# Tuning a minibinder against an AP2 domain-containing protein

The starting design was a 67-residue minibinder that lay with one strand alongside a strand of its target, an AP2 domain-containing protein from Verrucomicrobiae. All structures and effects on binding described here came from a structure prediction model, not from laboratory measurements.

Target sequence: MSQPDPNYAIARIDLPDAGTHGWQVRLQRRGIKYAKFFGDRVHGHPEHALLAARRWRNALLEKLTDQARICERSPRNSSGVVGVSKITVSAANGTTYHFWQATWSPAPGQRRCVKFSIKRYGDREAFQRAVEARTEGIND

Starting binder: DDNEELIIKSKGITITLNPKEQEMTFDAKNEKDEKILDKLFEIAVKNFPIGFKKLYYLLKKLLKKLQ

Predicted structure:
Amino acid sequence: MSQPDPNYAIARIDLPDAGTHGWQVRLQRRGIKYAKFFGDRVHGHPEHALLAARRWRNALLEKLTDQARICERSPRNSSGVVGVSKITVSAANGTTYHFWQATWSPAPGQRRCVKFSIKRYGDREAFQRAVEARTEGIND
Amino acid sequence: DDNEELIIKSKGITITLNPKEQEMTFDAKNEKDEKILDKLFEIAVKNFPIGFKKLYYLLKKLLKKLQ
Repeated sequence: MSQPDPNYAIARIDLPDAGTHGWQVRLQRRGIKYAKFFGDRVHGHPEHALLAARRWRNALLEKLTDQARICERSPRNSSGVVGVSKITVSAANGTTYHFWQATWSPAPGQRRCVKFSIKRYGDREAFQRAVEARTEGIND
Repeated sequence: DDNEELIIKSKGITITLNPKEQEMTFDAKNEKDEKILDKLFEIAVKNFPIGFKKLYYLLKKLLKKLQ
């Protein structure tokens, strides 16, 4: 039975030749890759650097997760989320592509949209990414 | 000057390097570019945090070749 890893997405970095010692966070969500380094010297102690890395990781994960939660609780279920819809795009050669698309209006007369491929991410993950992107765009 | 954020934007790919915060972000607008992004990210995390300027020019050169 697997247990939550307190150091999930965090790796120890020791490069003696460069004098580099610290912790590196690596995350990816919705096609974006994030990385940040927390140096022992900058934070005064390896344990303090690790705690800083954990706080940053948790804050980022919380931001990305909380935005999706609003849409998951919609009483209209997966297709009842405002501004999130499944679309089909046909290429000139007749091939069809399926996406979950998020749309919103950041200002009057403006419209933004993003699409997440169902073939690439699967239906559930593409939907979740679309929901997260819309929620993030509204808060801008 | 050494703390200035470095940004590479090319054909739907955006890479941001922030020496001050020791942060990087790699974003691809289109799924066709994800293998390129994976390759660049793996190179970047191996050079991180040593030399952001050197990494910037390396990634810029590699991205130009791979696109």

Gln22, Met24 and Phe26, in the binder's third strand, formed backbone hydrogen bonds with target Phe37, Ala35 and Lys33. The binder's first helix laid Phe41, Val45, Phe48 and Pro49 against the neighboring surface. Salt bridges joined binder Glu21 and Glu23 to target Lys36, binder Asp38 to target Lys33, and binder Glu34 to target Arg120.

Every swap was made in the binder, and each variant was built from and compared with the baseline, the best design up to that point.

## Variant 1

Ile50, a helix residue that grazed target Leu15 and Ala18, was changed to Leu. By the model, binding was about as likely as before, and the baseline stayed. Leu50 held no steady contact, and binder Val45 lost its hydrogen bond to target Gln24, apparently at little cost.

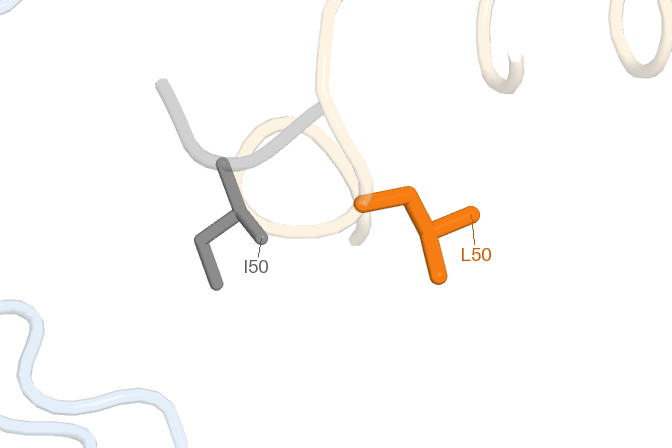
Ile50 to Leu, with no target residue near enough to draw; close-ups show old side chains in gray, new ones in orange and target residues in blue. In every panel, a dashed line is a polar contact in that particular model; only those that persist from model to model count as bonds in the text.

## Variant 2

The swap was Phe48 to Ile, removing a ring that rested against target Gln24, Ala35, Lys36 and Phe37. The model judged this variant less likely to bind, and it was dropped. Ile48 reached only target Phe37. Its branched shape may have suited the site poorly, though fewer contacts alone need not mean a penalty.

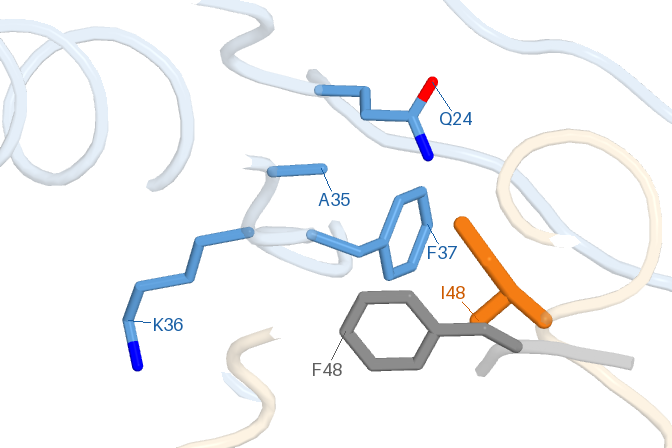
Phe48 to Ile, with target Gln24, Ala35, Lys36 and Phe37.

## Variant 3

Three swaps came together: Glu21 to His, Gln22 to Ile and Phe48 to Leu. Glu21 had bonded to target Lys36, Gln22 had paired with target Phe37, and Phe48 had touched both. Binding became far less likely in the model, which could not place the variant reliably. Losing a salt bridge and a ring together may have been too much, but no single swap could be blamed.

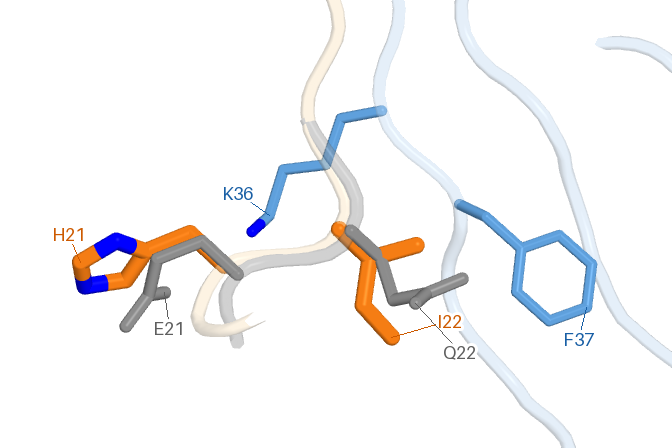
Gln22 to Ile and Glu21 to His, with target Lys36 and Phe37.

## Variant 4

Asn30, a loop residue with no steady target contact, became Val. The predicted chance of binding hardly moved, so the baseline was kept. Val30 found no partner either, and the hydrogen bond from binder Val45 to target Gln24 again disappeared without evident harm.

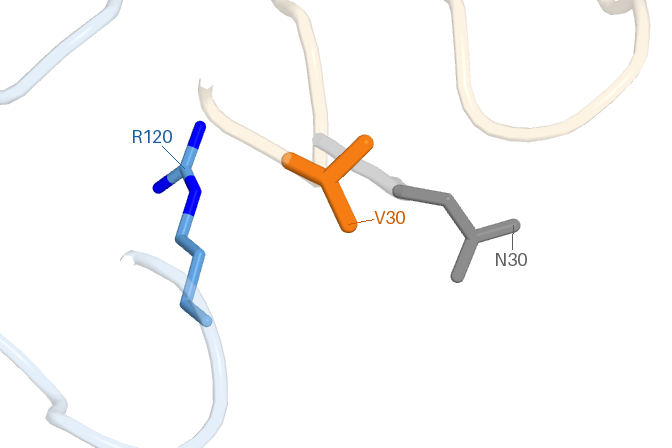
Asn30 to Val, with target Arg120.

## Variant 5

This variant combined Glu23 to Met, Glu34 to Asp and Phe48 to Tyr. Glu23 had touched target Lys36 and Trp56, Glu34 had reached target Arg120, and Phe48 had spanned the patch beside target Phe37. The model found it about as likely to bind, leaving the baseline in place.

Met23 kept both neighbors without the salt bridge, and Asp34 paired with target Lys33 instead. Tyr48 touched only target Phe37, just as Ile48 had, so that narrower footprint did not by itself explain variant 2.

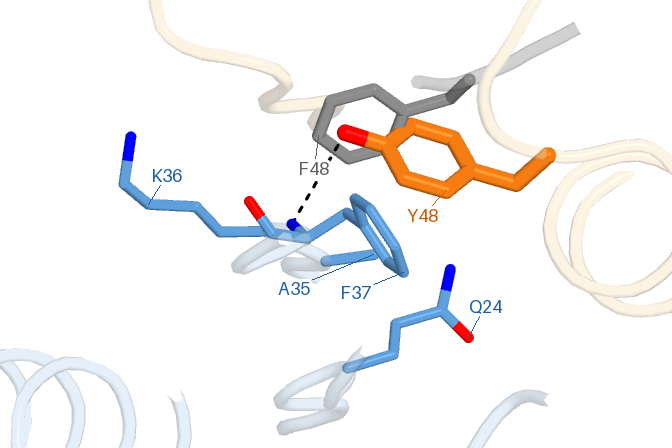
Phe48 to Tyr, with target Gln24, Ala35, Lys36 and Phe37.

## Variant 6

Leu37, which leaned from the helix against target Lys33, was swapped to Gln. The result was far less likely to bind, by the model, and was discarded. Gln37 still touched target Lys33 and hydrogen-bonded to its backbone, but the binder sat differently. Perhaps the nonpolar leucine had helped hold the binder's helix against its own strand.

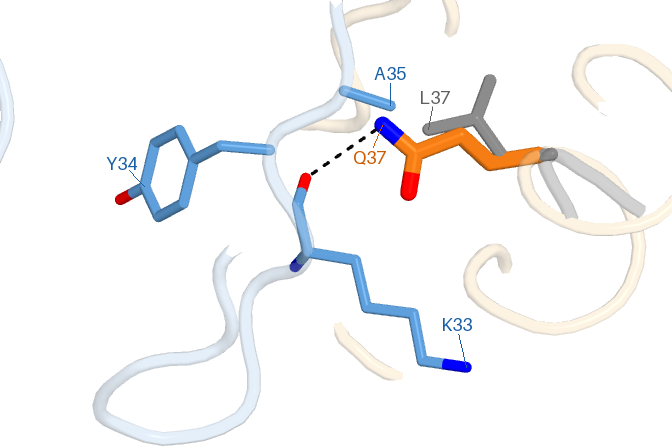
Leu37 to Gln, with target Lys33, Tyr34 and Ala35.

## Variant 7

The swaps were Glu23 to Ser, Phe26 to Glu and Phe48 to Met. The old residues had met target Lys36 and Trp56, target Lys33, and the patch beside target Phe37, respectively. The model rated binding far less likely and settled on no dependable placement. Removing two rings while adding a charge to the pairing strand may have destabilized the binding face.

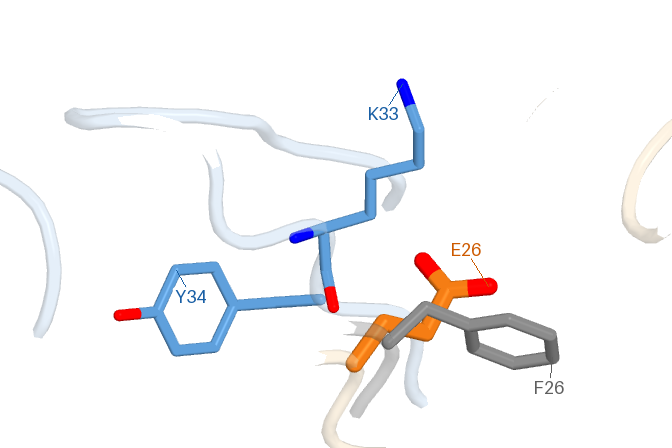
Phe26 to Glu, with target Lys33 and Tyr34.

## Variant 8

Glu21 to Asp and Glu23 to Pro altered both partners of target Lys36, while Phe48 to Ser removed the ring beside target Phe37. The modelled likelihood of binding fell steeply. The binder moved elsewhere, with Asp21 at target Arg120, Pro23 against target Val114 and Phe116, and Ser48 unengaged. Proline fits poorly within a strand and plausibly disturbed the pairing, though it was not tested alone.

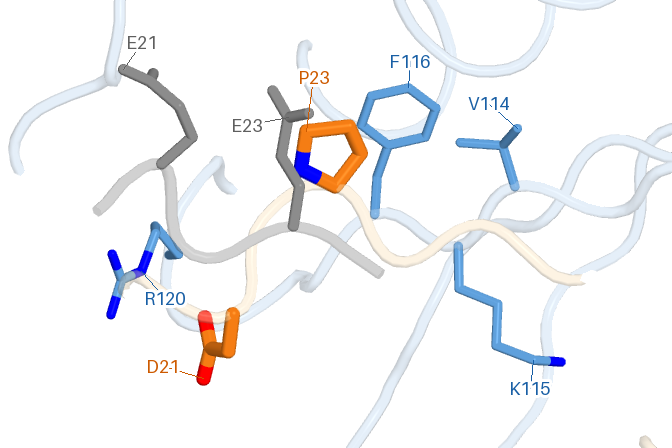
Glu23 to Pro and Glu21 to Asp, with target Val114, Lys115, Phe116 and Arg120.

## Variant 9

Ala28, in the loop just after the pairing strand, only brushed target Gly31 and was changed to Pro. By the model, this variant was more likely to bind, and it became the baseline.

Pro28 nestled against target Gly31 and Ile32. Binder Glu34 also reached target Gly31, and binder Asp38 replaced Leu37 in pressing against target Lys33. The proline ring probably supplied nonpolar surface while stiffening the loop.

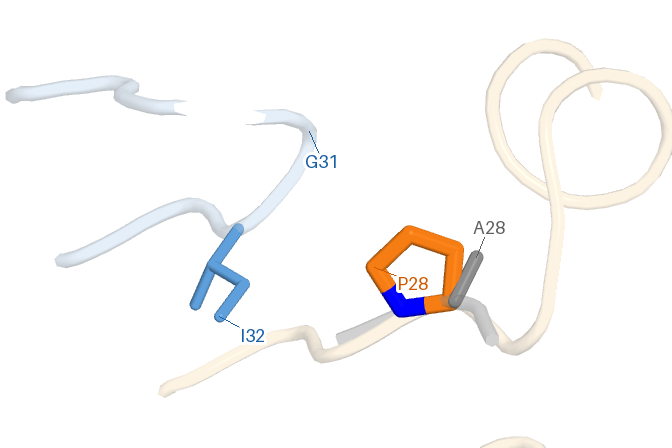
Ala28 to Pro, with target Gly31 and Ile32.

## Variant 10

Next came Asp27 to Asn, Lys29 to Asp and Pro49 to His. Asp27 had lain against target Ile32, Lys29 had no steady partner, and Pro49 had touched target Thr20 and Phe37. This combination was far less likely to bind in the model and was set aside. In a different binding arrangement, His49 hydrogen-bonded to the backbone of target Ala18, while Asn27 and Asp29 held no contact. The swaps' separate effects were unclear.

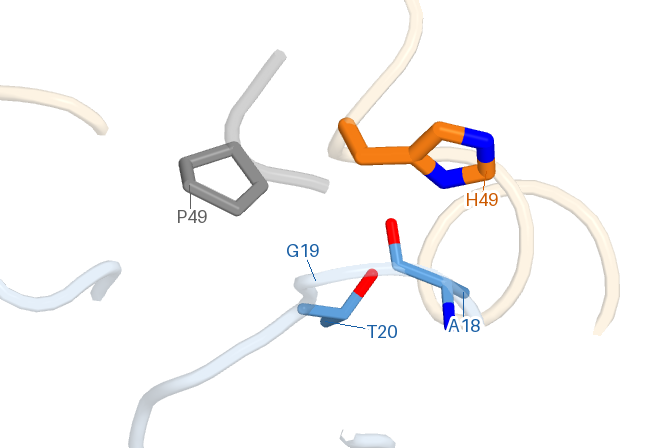
Pro49 to His, with target Ala18, Gly19 and Thr20.

## Variant 11

Met24, which paired with and rested on target Ala35, became Phe. The model made binding far less likely. Phe24 paired with target Phe37 instead, two residues along, and binder Val45 and Phe48 lost their hold on target Gln24. The rigid ring probably did not fit where the flexible methionine had, pushing the strand out of register.

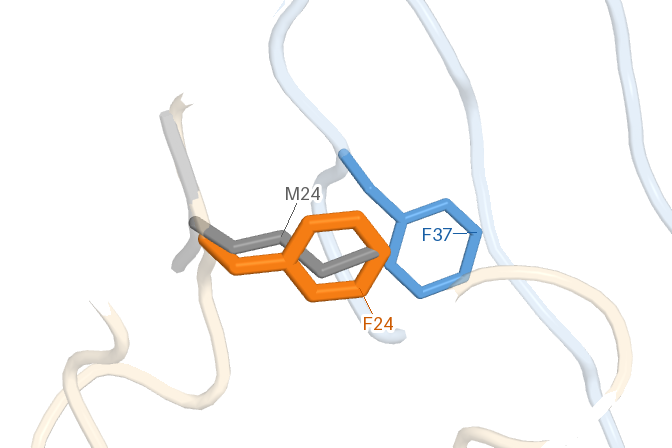
Met24 to Phe, with target Phe37.

## Variant 12

This variant carried Asp27 to Ala, Pro28 to Leu and Ile50 to Met. Asp27 had touched target Ile32, Pro28 target Gly31 and Ile32, and Ile50 target Ala18. Its predicted chance of binding was much lower. The binder shifted: Ala27 and Leu28 only skimmed the target, Met50 lost touch, and side-chain contacts loosened along the strand. That was consistent with Pro28 steadying this end, although the other swaps could have contributed.

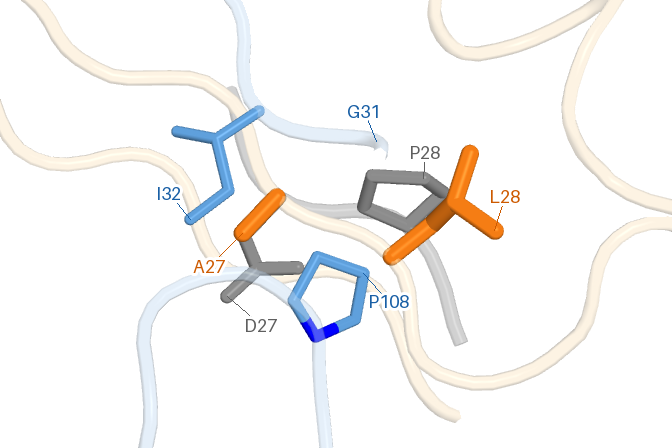
Pro28 to Leu and Asp27 to Ala, with target Gly31, Ile32 and Pro108.

## Variant 13

Thr25 to Tyr, Phe41 to Ile and Ile50 to Ser were tried together. Thr25 had adjoined target Tyr34, Phe41 had covered target Arg26 and Lys33 through Ala35, and Ile50 had touched target Ala18. The model found binding far less likely and offered no trustworthy complex. Losing the broad, central Phe41 ring was one possible cause, and crowding by Tyr25 another.

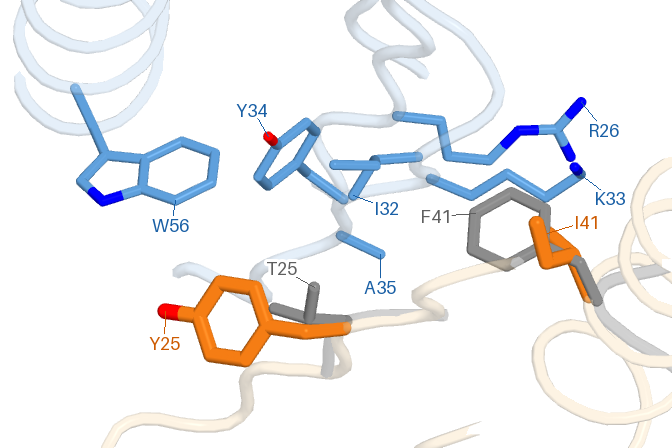
Thr25 to Tyr and Phe41 to Ile, with target Arg26, Ile32, Lys33, Tyr34, Ala35 and Trp56.

## Variant 14

Pro49 to His was now made alone, replacing the residue against target Thr20 and Phe37. Binding was far less likely, according to the model, and the baseline stood. With no reliable placement, there were no contacts to explain why histidine fared poorly in this background.

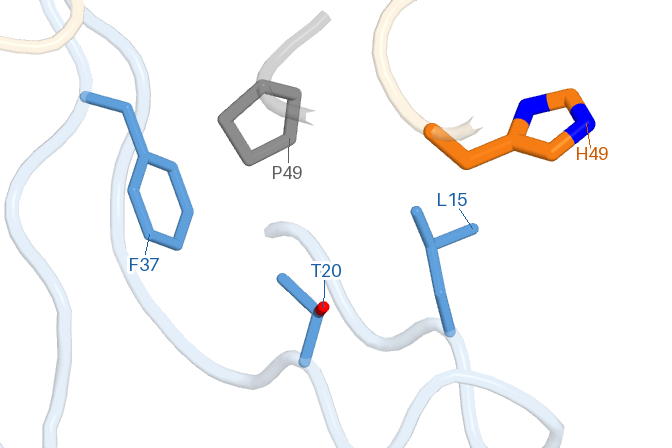
Pro49 to His, with target Leu15, Thr20 and Phe37.

## Variant 15

Asn47, a helix residue without a steady target partner, was changed to Ile. The model left the likelihood of binding essentially unchanged, and the swap was not kept. Ile47 stayed clear of the target, which probably explained the tolerance, although binder Ile50 gained a contact with target Leu15.

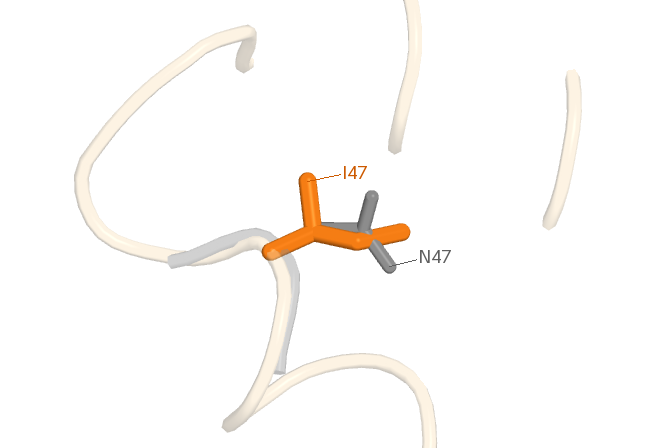
Asn47 to Ile, with no target residue near enough to draw.

## Variant 16

The helix received Glu31 to Lys, Phe48 to Arg and Pro49 to Tyr. Glu31 had no steady contact, while Phe48 and Pro49 had covered the surface around target Phe37. The variant was about as likely to bind, by the model, so the baseline remained.

The binder shifted, with Arg48 against target Phe37, Tyr49 against target Leu15 and Ala18, and Lys31 still free. A new salt bridge from binder Glu42 to target Arg26 may have helped offset looser contacts along the strand.

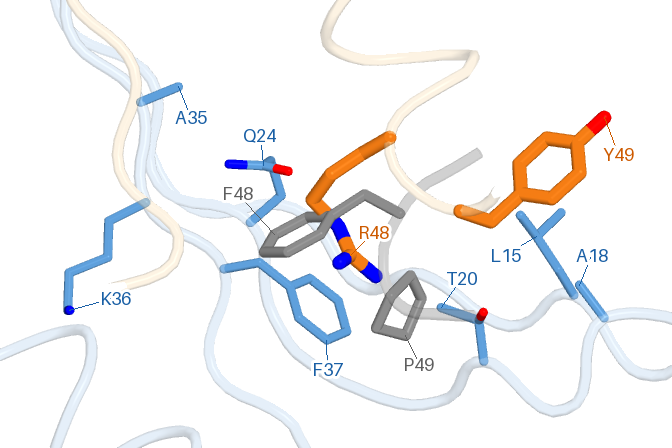
Phe48 to Arg and Pro49 to Tyr, with target Leu15, Ala18, Thr20, Gln24 and Phe37.

## Variant 17

Phe26 to Tyr, Lys32 to Glu and Leu37 to Lys came together. Phe26 had paired with target Lys33, Leu37 had grazed it, and Lys32 had no steady partner. The model scored binding as far less likely.

Tyr26 preserved the pairing and neither Glu32 nor Lys37 engaged the target, but binder Pro28 and Glu34 came away from target Gly31. As in variant 6, a polar residue at binder position 37 may have unsettled the fold, though here it was not isolated.

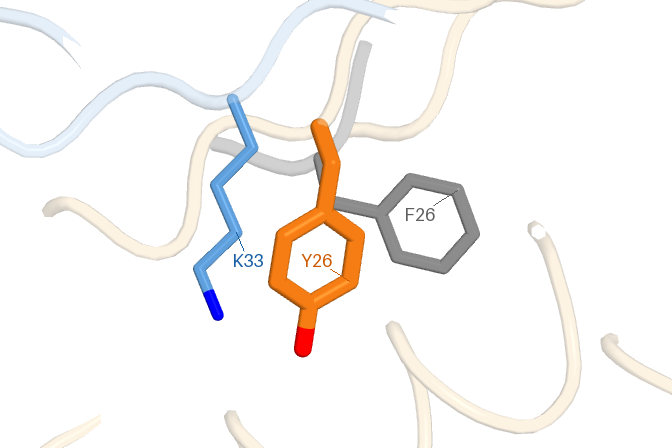
Phe26 to Tyr, with target Lys33.

## Variant 18

The swaps were Asp27 to Asn, Glu42 to Asp and Pro49 to His. Asp27 had touched target Ile32, Glu42 had no steady contact, and Pro49 had met target Thr20 and Phe37. This variant was more likely to bind, by the model, and all three swaps entered the baseline.

Asn27 stayed against target Ile32, and Asp42 remained free. His49 lay across target Leu15, Ala18 and Thr20, while binder Phe48 traded target Ala35 and Lys36 for Ile13 and Thr20. Fuller coverage of this largely nonpolar patch may have helped. Yet His49 had fared badly alone and in variant 10, so the gain belonged to the combination, and the contacts did not reveal the role of Asp42.

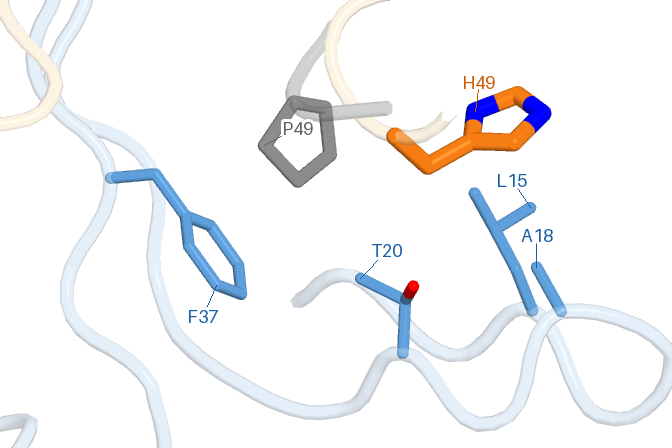
Pro49 to His, with target Leu15, Ala18, Thr20 and Phe37.

## Variant 19

Glu21 to Trp and Glu23 to Phe replaced the acids paired with target Lys36, and Val45 to Leu enlarged the residue against target Gln24 and Arg26. The model considered binding far less likely, and the variant was dropped.

The binder shifted and both salt bridges vanished. Trp21 retained a backbone hydrogen bond to target Lys36, Phe23 met target Tyr34 and Trp56, and Leu45 kept its neighbors but lost the hydrogen bond. Since variant 5 had tolerated losing one acid, losing both, or the added bulk, may have been responsible.

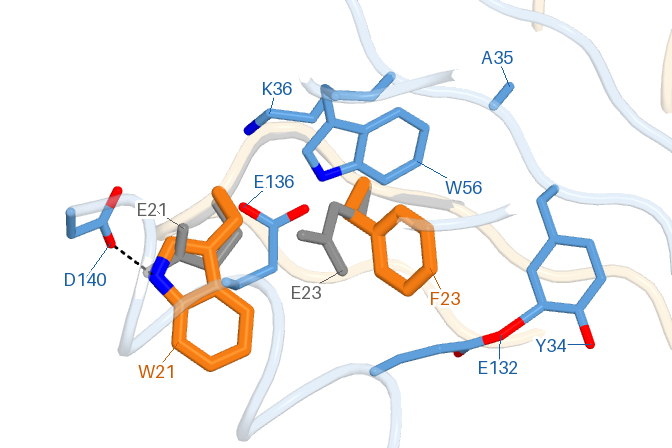
Glu23 to Phe and Glu21 to Trp, with target Tyr34, Ala35, Lys36 and Trp56.

## The final design and what the target wants

Variant 18 was the best overall, carrying Asp27 to Asn, Ala28 to Pro, Glu42 to Asp and Pro49 to His. By the model, it was far more likely to bind than the starting design, with a confidently predicted interface.

Final binder: DDNEELIIKSKGITITLNPKEQEMTFNPKNEKDEKILDKLFDIAVKNFHIGFKKLYYLLKKLLKKLQ

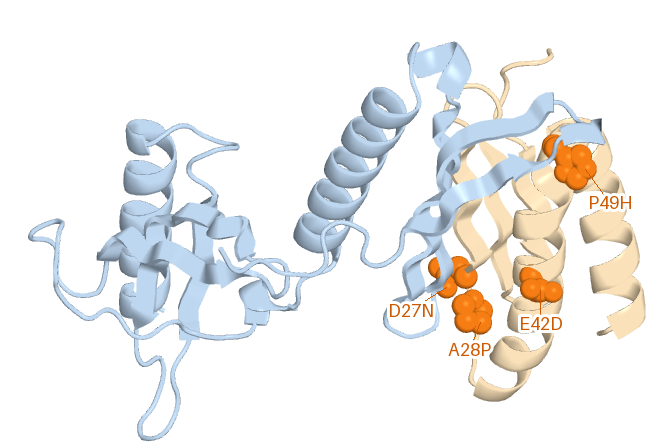
The final complex, with the target in pale blue, the binder in pale orange and side chains that differ from the start as orange spheres.

The predictions favored a binder strand held in register with target Lys33, Ala35 and Phe37, with flexible Met at binder position 24 and Pro at 28 against target Gly31 and Ile32. They also favored acids facing the target's lysines: binder Glu21 and Glu23 at Lys36, and binder Asp38 at Lys33. On the binder's helix, the best design kept nonpolar Leu37, a broad ring at 41, compact Val45 and Phe48. His49 extended the cover to target Leu15 and Ala18, but was favored only in the company of Asn27 and Asp42.

The predictions argued against Phe at binder position 24, a polar residue at 37 and Ile at 48. On weaker evidence from combined swaps, they also discouraged proline within the pairing strand, shrinking binder Phe41 and removing both acids from beside target Lys36.